Substitutions in a helical minibinder against SufU

The starting design was a 65-residue minibinder whose two helices lay against the zinc-dependent sulfurtransferase SufU from the Terrabacteria group. Every structure and outcome described here was computed, and none was measured in an experiment.

Target sequence: MSELEDLYREVILDHSRRPIGRGDVSGAAVTHHELNPSCGDEITVGLSVDGDRIAGITWEGQGCSISMASASVMTSLLDGMPRPEAQALIEEFRTMLRSRGGGAEPSEELGDAAAFQGVARYVMRVKCAMLAWVALEACLLQTEA

Starting design: PAARERFLAAIRENEAEMQELLPLFEQLREELRADPGNGGLMMKVLKLRSKLIYIAAKIQALRQQ

The two are predicted to dock like this:
């Protein structure tokens, strides 16, 4: 097992143990719920915006360590970010996972989210990793109206 | 062949940077283990880990070229 895979696993474990942004979403400006029907993982993301900037991300849910860690990493990375930048990073993350780790060189702006490159080889894990990000994308689209 | 040589050179460069940073990362992690409430040290550890993750992801992408 390579040292690179150990680093990826460590990031995932840390975020699953101490998830950033996990909490009550009822105070958020918009919410969106996603369910992975293959494994039953589910997540609700709450989003607040201030003009063109994300003002707050919260989420609650249950599922595997990949789903929970990904929600935590997403929150850590995107909270406080301008909406266009957040949407671009969501698309970059999606592209990384769909290429199964063999696509374009990741940007440094992905930060710890690049750790999910190693799980992209497994189709079921890709759905787990994307769950929170799809929910946040839906929240962002709601705020554009 | 010239494109292949550029990819191989880039991989080696990133691997060398990884080899330089890994011992520093392990040293900082040991210091944090001895002082687990040190928020400043925690931030240094997390920042260096993020850099290592980025380098690792670049190597993986380059190997797929």

The binder's second helix supplied most of the interface. Its Leu52, Ile53 and Ala56 covered a nonpolar patch formed by target Leu4, Leu7, Tyr8, Val11, Ala114 and Ala115, while its later turns followed the target loop from Gly102 to Ser107. At the acidic rim, binder Arg49 and Lys51 paired with target Asp14 and Glu108. The first helix added Met18, Phe25 and Arg29, all facing the target's N-terminal helix.

1. Ser50Thr altered a second-helix serine that hydrogen-bonded to target Asp112. Predicted affinity was much higher than for the starting design, and the mutant became the running best. Threonine kept the bond and also rested against target Gly111. Its extra methyl group probably filled space beside the glycine while leaving the hydroxyl available to the carboxylate.

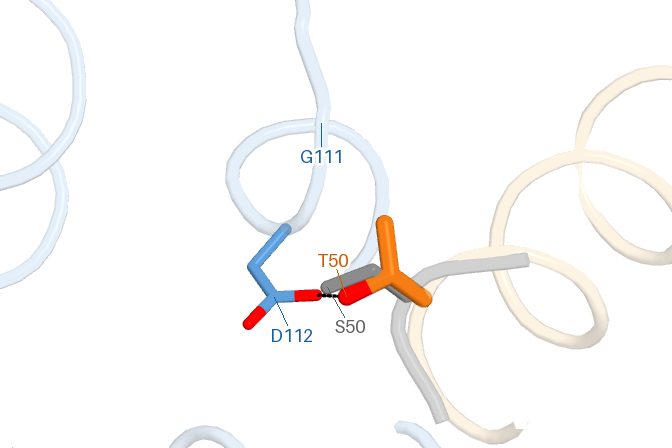
Ser50Thr beside target Gly111 and Asp112, with the old side chain gray, the new one orange and target residues blue. Dashes in these pictures mark polar contacts in a single prediction; a bond that most other predictions lack is treated as absent in the text.

2. Leu52Phe put an aromatic ring in place of a leucine that lay against target Leu7. The mutant ranked far lower, and leucine stayed. The complex could not be modelled reliably, so the cause is uncertain, but a larger, rigid ring may not fit so close to the target helix.

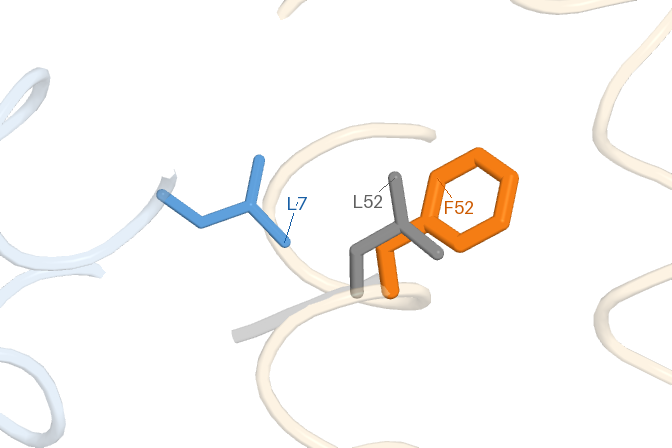
Leu52Phe beside target Leu7.

3. Ile53Val shortened the central residue that touched target Leu7, Tyr8, Val11, Ala114 and Ala115. This was predicted to be beneficial and was carried forward. Valine still met Tyr8 and both alanines but no longer reached Leu7 or Val11. The lost contacts do not explain a gain, though a smaller nonpolar branch may have let the helix sit more comfortably.

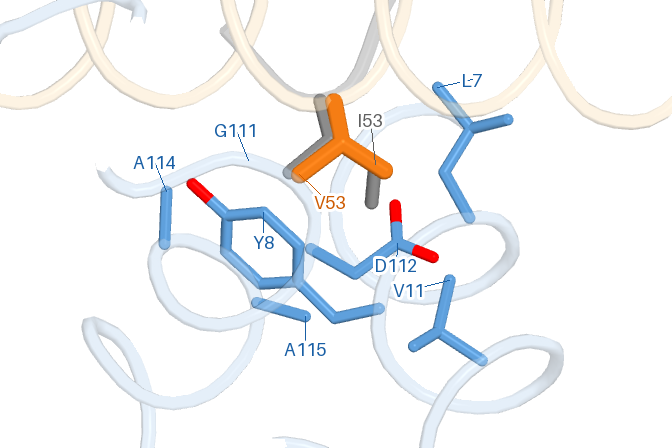
Ile53Val among target Leu7, Tyr8, Val11, Ala114 and Ala115.

4. Met18Phe/Gln60Asp changed both helices. The methionine had touched target Leu4, while the glutamine hydrogen-bonded to target Tyr8 and leaned on Gln117. The pair came out ahead in the prediction, and both were kept. Phe18 spanned target Leu4 and Leu7, and Asp60 left Gln117 to lie against Tyr8, preserving the hydrogen bond. Nearby contacts shifted too, with the binder's Ala56 backbone gaining a bond to target Tyr8. Better cover of the leucines or a closer fit around the tyrosine could be responsible, but neither substitution was tried alone.

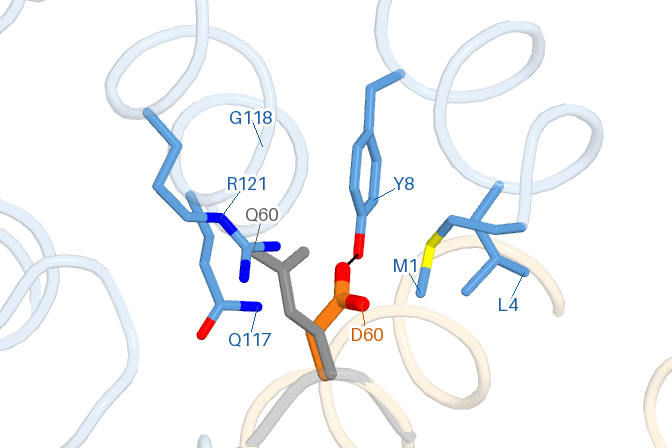
Gln60Asp with target Leu4, Tyr8, Gln117 and Arg121.

5. Phe7Arg/Arg29Lys replaced a binder phenylalanine that had no lasting target contact and an arginine that formed a salt bridge with target Glu10. The mutant ranked higher and became the running best. Lys29 retained the salt bridge, and both it and binder Phe25 now lay against Glu10, while Arg7 stayed off the interface. Lysine may fit the glutamate better, or the added positive charge may suit this acidic target; the two effects cannot be separated.

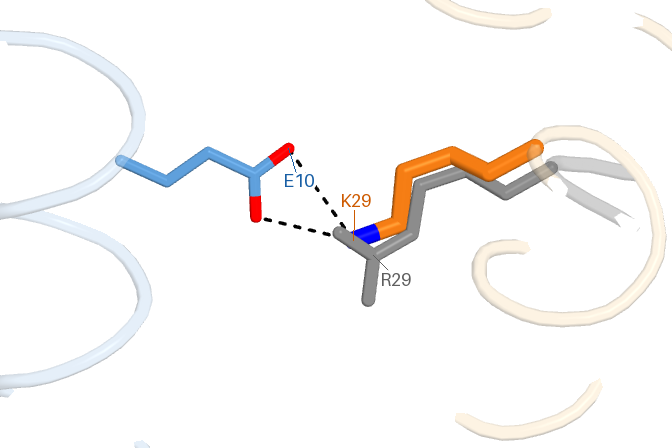
Arg29Lys beside target Glu10.

6. Gln19Arg lengthened a first-helix residue that hydrogen-bonded to target Glu3. The substitution was predicted to be neutral and was not kept. Despite its complementary charge, arginine found no stable partner, which suggests that this peripheral bond contributed little.

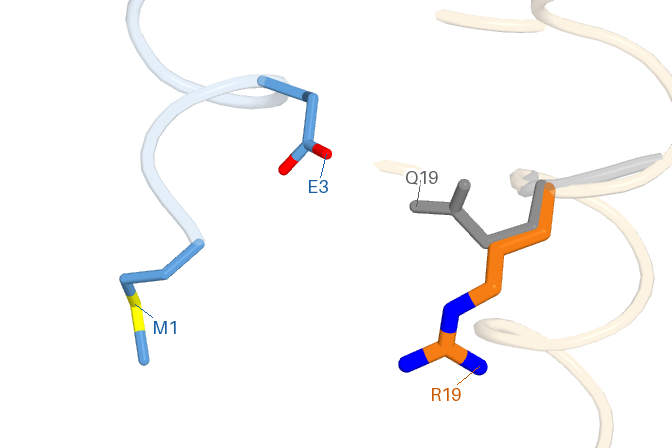
Gln19Arg with target Met1 and Glu3.

7. Gln64Ala trimmed a residue near the binder's C terminus that touched target Gly102. Predicted affinity was essentially unchanged, and the running best stood. Alanine still met the glycine, so the glutamine's amide was apparently dispensable.

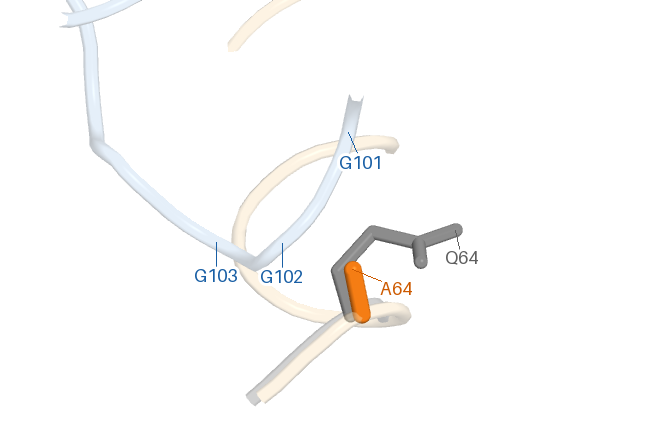
Gln64Ala beside target Gly101, Gly102 and Gly103.

8. Arg49Leu/Gln64Ala combined that trimming beside target Gly102 with replacement of the arginine that lay over target Val11 and paired with Asp14. The mutant came out far behind in the prediction and was dropped. No dependable bound arrangement emerged. Since Gln64Ala alone had been neutral, Arg49Leu was the likely cause: leucine can mimic arginine's nonpolar stem but cannot pair with an aspartate.

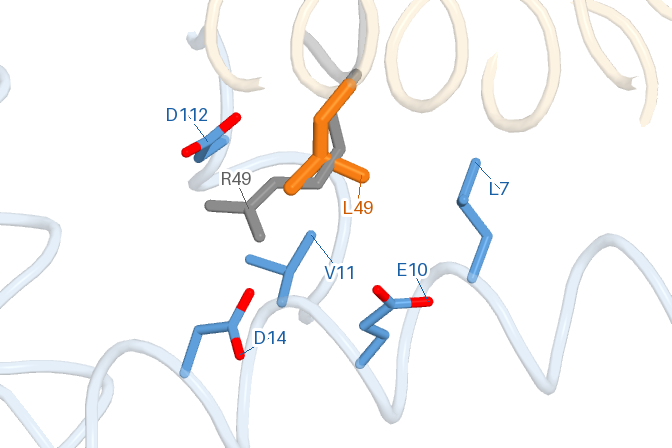
Arg49Leu with target Leu7, Glu10, Val11, Asp14 and Asp112.

9. Ala61Thr enlarged an alanine that touched target Glu105 and made a backbone hydrogen bond to Gln117. It ranked level with the running best and was set aside. Threonine added another bond to Gln117, but binder Gln65 lost its hold on target Gly103, and Lys29 sat less closely against target Glu10. The gain and losses may have cancelled.

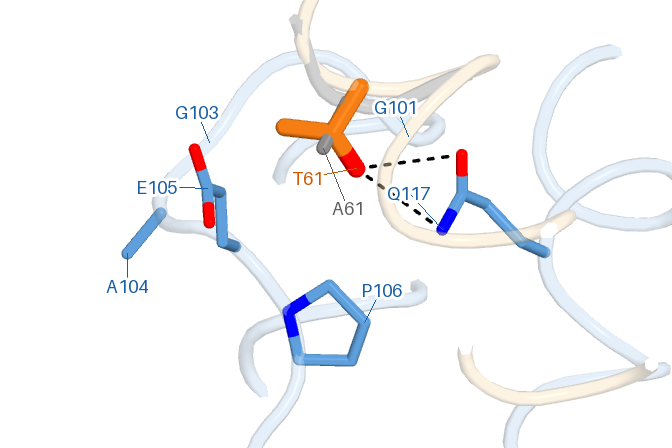
Ala61Thr with target Gly103, Glu105, Pro106 and Gln117.

10. Ala56Met introduced a long side chain where alanine sat against target Leu4 and Tyr8, its backbone bonded to the tyrosine. This was expected to hurt badly, and alanine was retained. Methionine touched both residues, but the backbone bond disappeared, as did contacts from binder Gln19 to target Glu3 and binder Ile59 to target Leu4. The extra bulk probably wedged the helices away from the target.

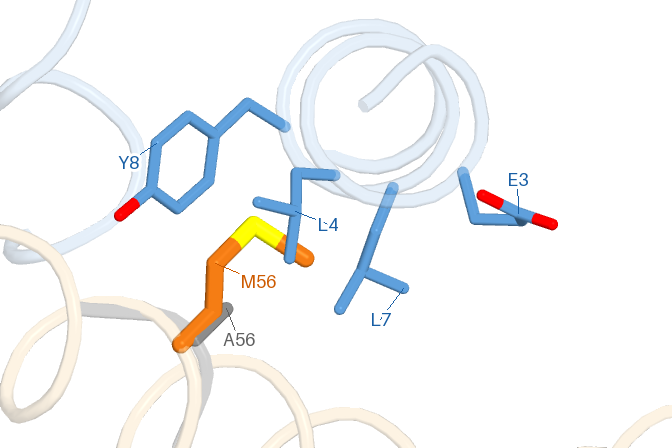
Ala56Met among target Glu3, Leu4, Leu7 and Tyr8.

11. Glu15Val removed a charge from a first-helix position that touched target Met1. The prediction was neutral, so glutamate stayed. Valine maintained the contact, while the binder's hydrogen bonds to target Glu3 and Gly103 lapsed. The target's chain end may be too mobile to discriminate between these side chains.

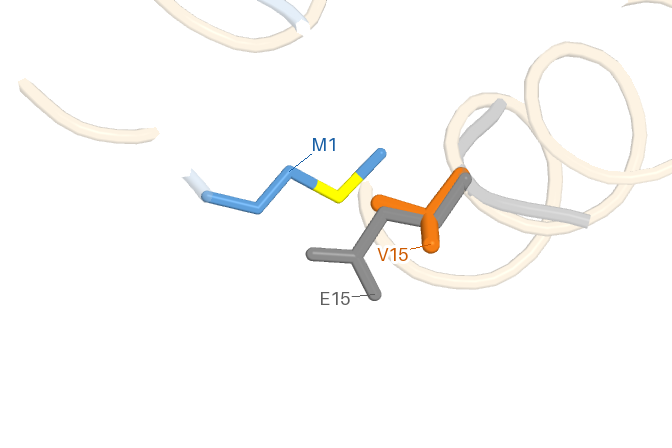
Glu15Val beside target Met1.

12. Phe25Tyr/Gln64Ala added a hydroxyl to the ring resting on target Glu10 and again shortened the residue beside target Gly102. Predicted affinity hardly moved, and neither substitution was kept. Tyr25 hydrogen-bonded to Glu10 and Ala64 still met Gly102, but binder Lys29 lost its close fit against the glutamate. One interaction with Glu10 may simply have been traded for another.

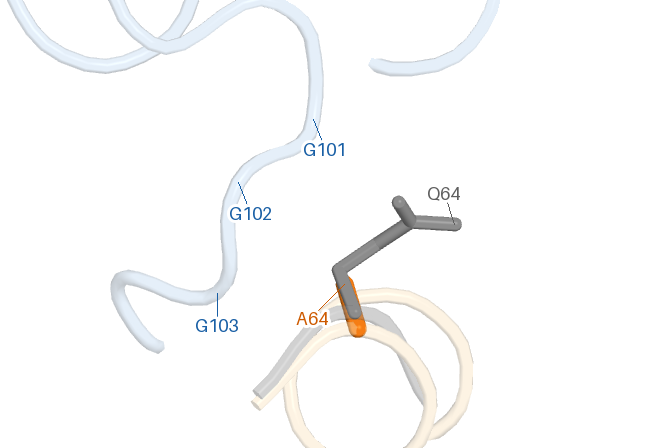
Gln64Ala in the double mutant, beside target Gly101, Gly102 and Gly103.

13. Tyr54Asn/Arg63Ile replaced a ring lying along target Pro106, Ser107 and Glu108, together with an arginine that only grazed target Met1 and Leu4. The combination was predicted to be deleterious and was discarded. Asn54 kept Glu108 and bonded to the backbone of target Gly111 but gave up the proline and serine, while Ile63 made no persistent contact. Losing the ring's broad cover of the loop is a plausible cause, although removing a positive charge could also have mattered.

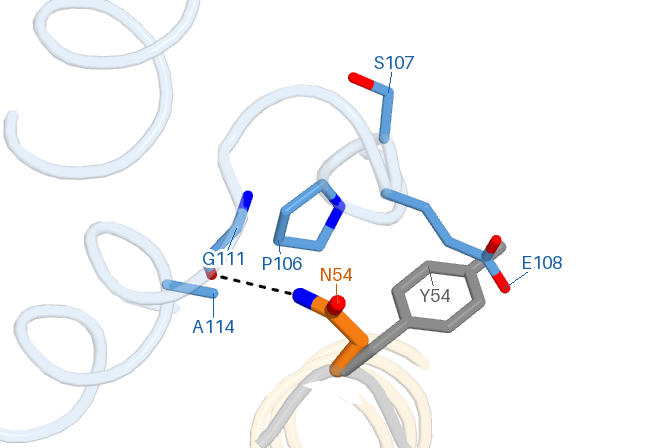
Tyr54Asn with target Pro106, Ser107, Glu108 and Gly111.

14. Lys58Met put an uncharged chain in place of a lysine resting on target Pro106. The mutant ranked about the same, leaving the running best unchanged. Methionine reached target Glu105 as well as Pro106, and contacts at the binder's C terminus rearranged. The proline probably needs only an aliphatic surface, which either residue provides.

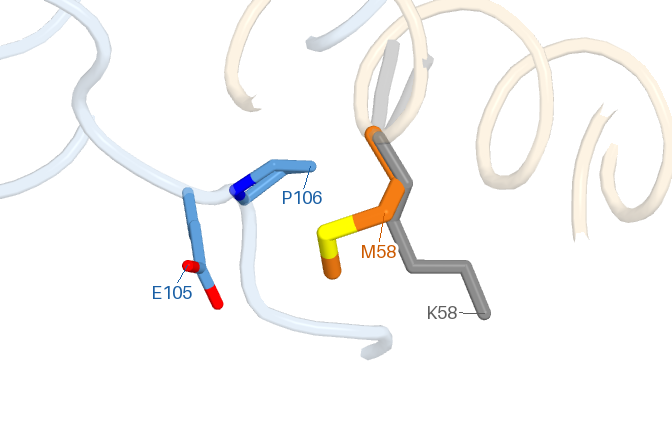
Lys58Met beside target Glu105 and Pro106.

15. Val53Asn placed an amide where valine touched target Leu7, Ala114 and Ala115. Predicted affinity was far lower, and valine remained. The binder could not be placed on the target with any certainty. Isoleucine and valine had both been accommodated here, so the likely problem was burying a polar group in a nonpolar patch.

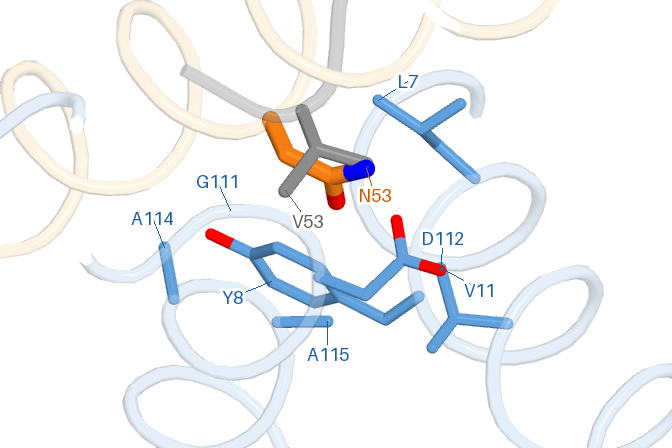
Val53Asn among target Leu7, Tyr8, Val11, Ala114 and Ala115.

16. Lys29Tyr/Leu62Ala changed the lysine paired with target Glu10 and a leucine touching target Glu105. The mutant ranked lower and was not carried forward. Tyr29 offered a hydrogen bond in place of the salt bridge, and binder Phe25 drew away from Glu10. Binder Ala62 and Ala61 both lost touch with Glu105, although Lys58 reached it. Loosening at either glutamate could account for the result.

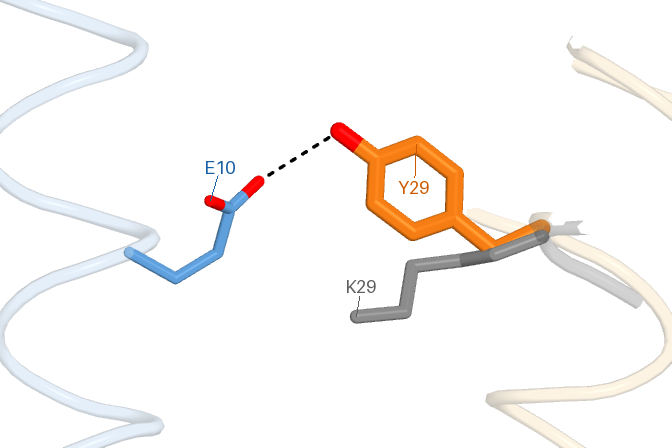
Lys29Tyr beside target Glu10.

The best design overall was mutant 5, which carried Phe7Arg/Met18Phe/Arg29Lys/Ser50Thr/Ile53Val/Gln60Asp and had a far higher predicted affinity than the start.

Final design: PAARERRLAAIRENEAEFQELLPLFEQLKEELRADPGNGGLMMKVLKLRTKLVYIAAKIDALRQQ

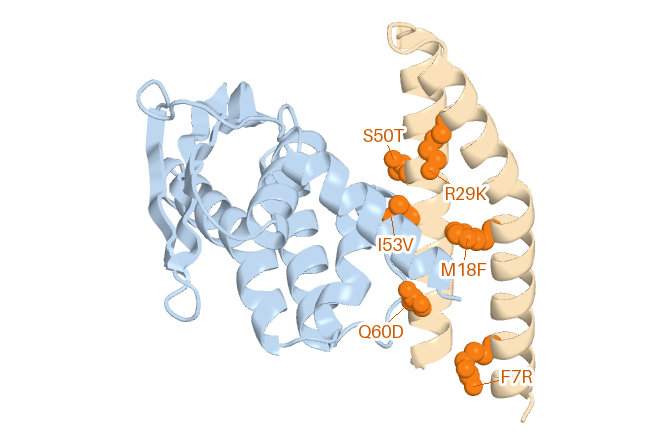
The final complex, with the target pale blue, the binder pale orange and side chains that differ from the start as orange spheres.

Against SufU, the predictions favor a binder helix with compact nonpolar side chains over target Leu4, Leu7, Tyr8, Ala114 and Ala115: leucine at binder position 52, valine at 53 and alanine at 56. Beside this core they favor Thr50, which meets target Gly111 and Asp112, and Arg49, which pairs with target Asp14. They also lean toward binder Phe18 over the target leucines, Asp60 at target Tyr8, Lys29 at target Glu10 and Tyr54 along the loop, though that evidence comes only from paired substitutions.

Binder positions 15, 19, 25, 58, 61 and 64 tolerated the substitutions tried, and extra hydrogen bonds at the rim brought no predicted gain. The changes most clearly disfavored are added bulk at 52 or 56, a polar side chain at 53 and loss of the positive charge at 49.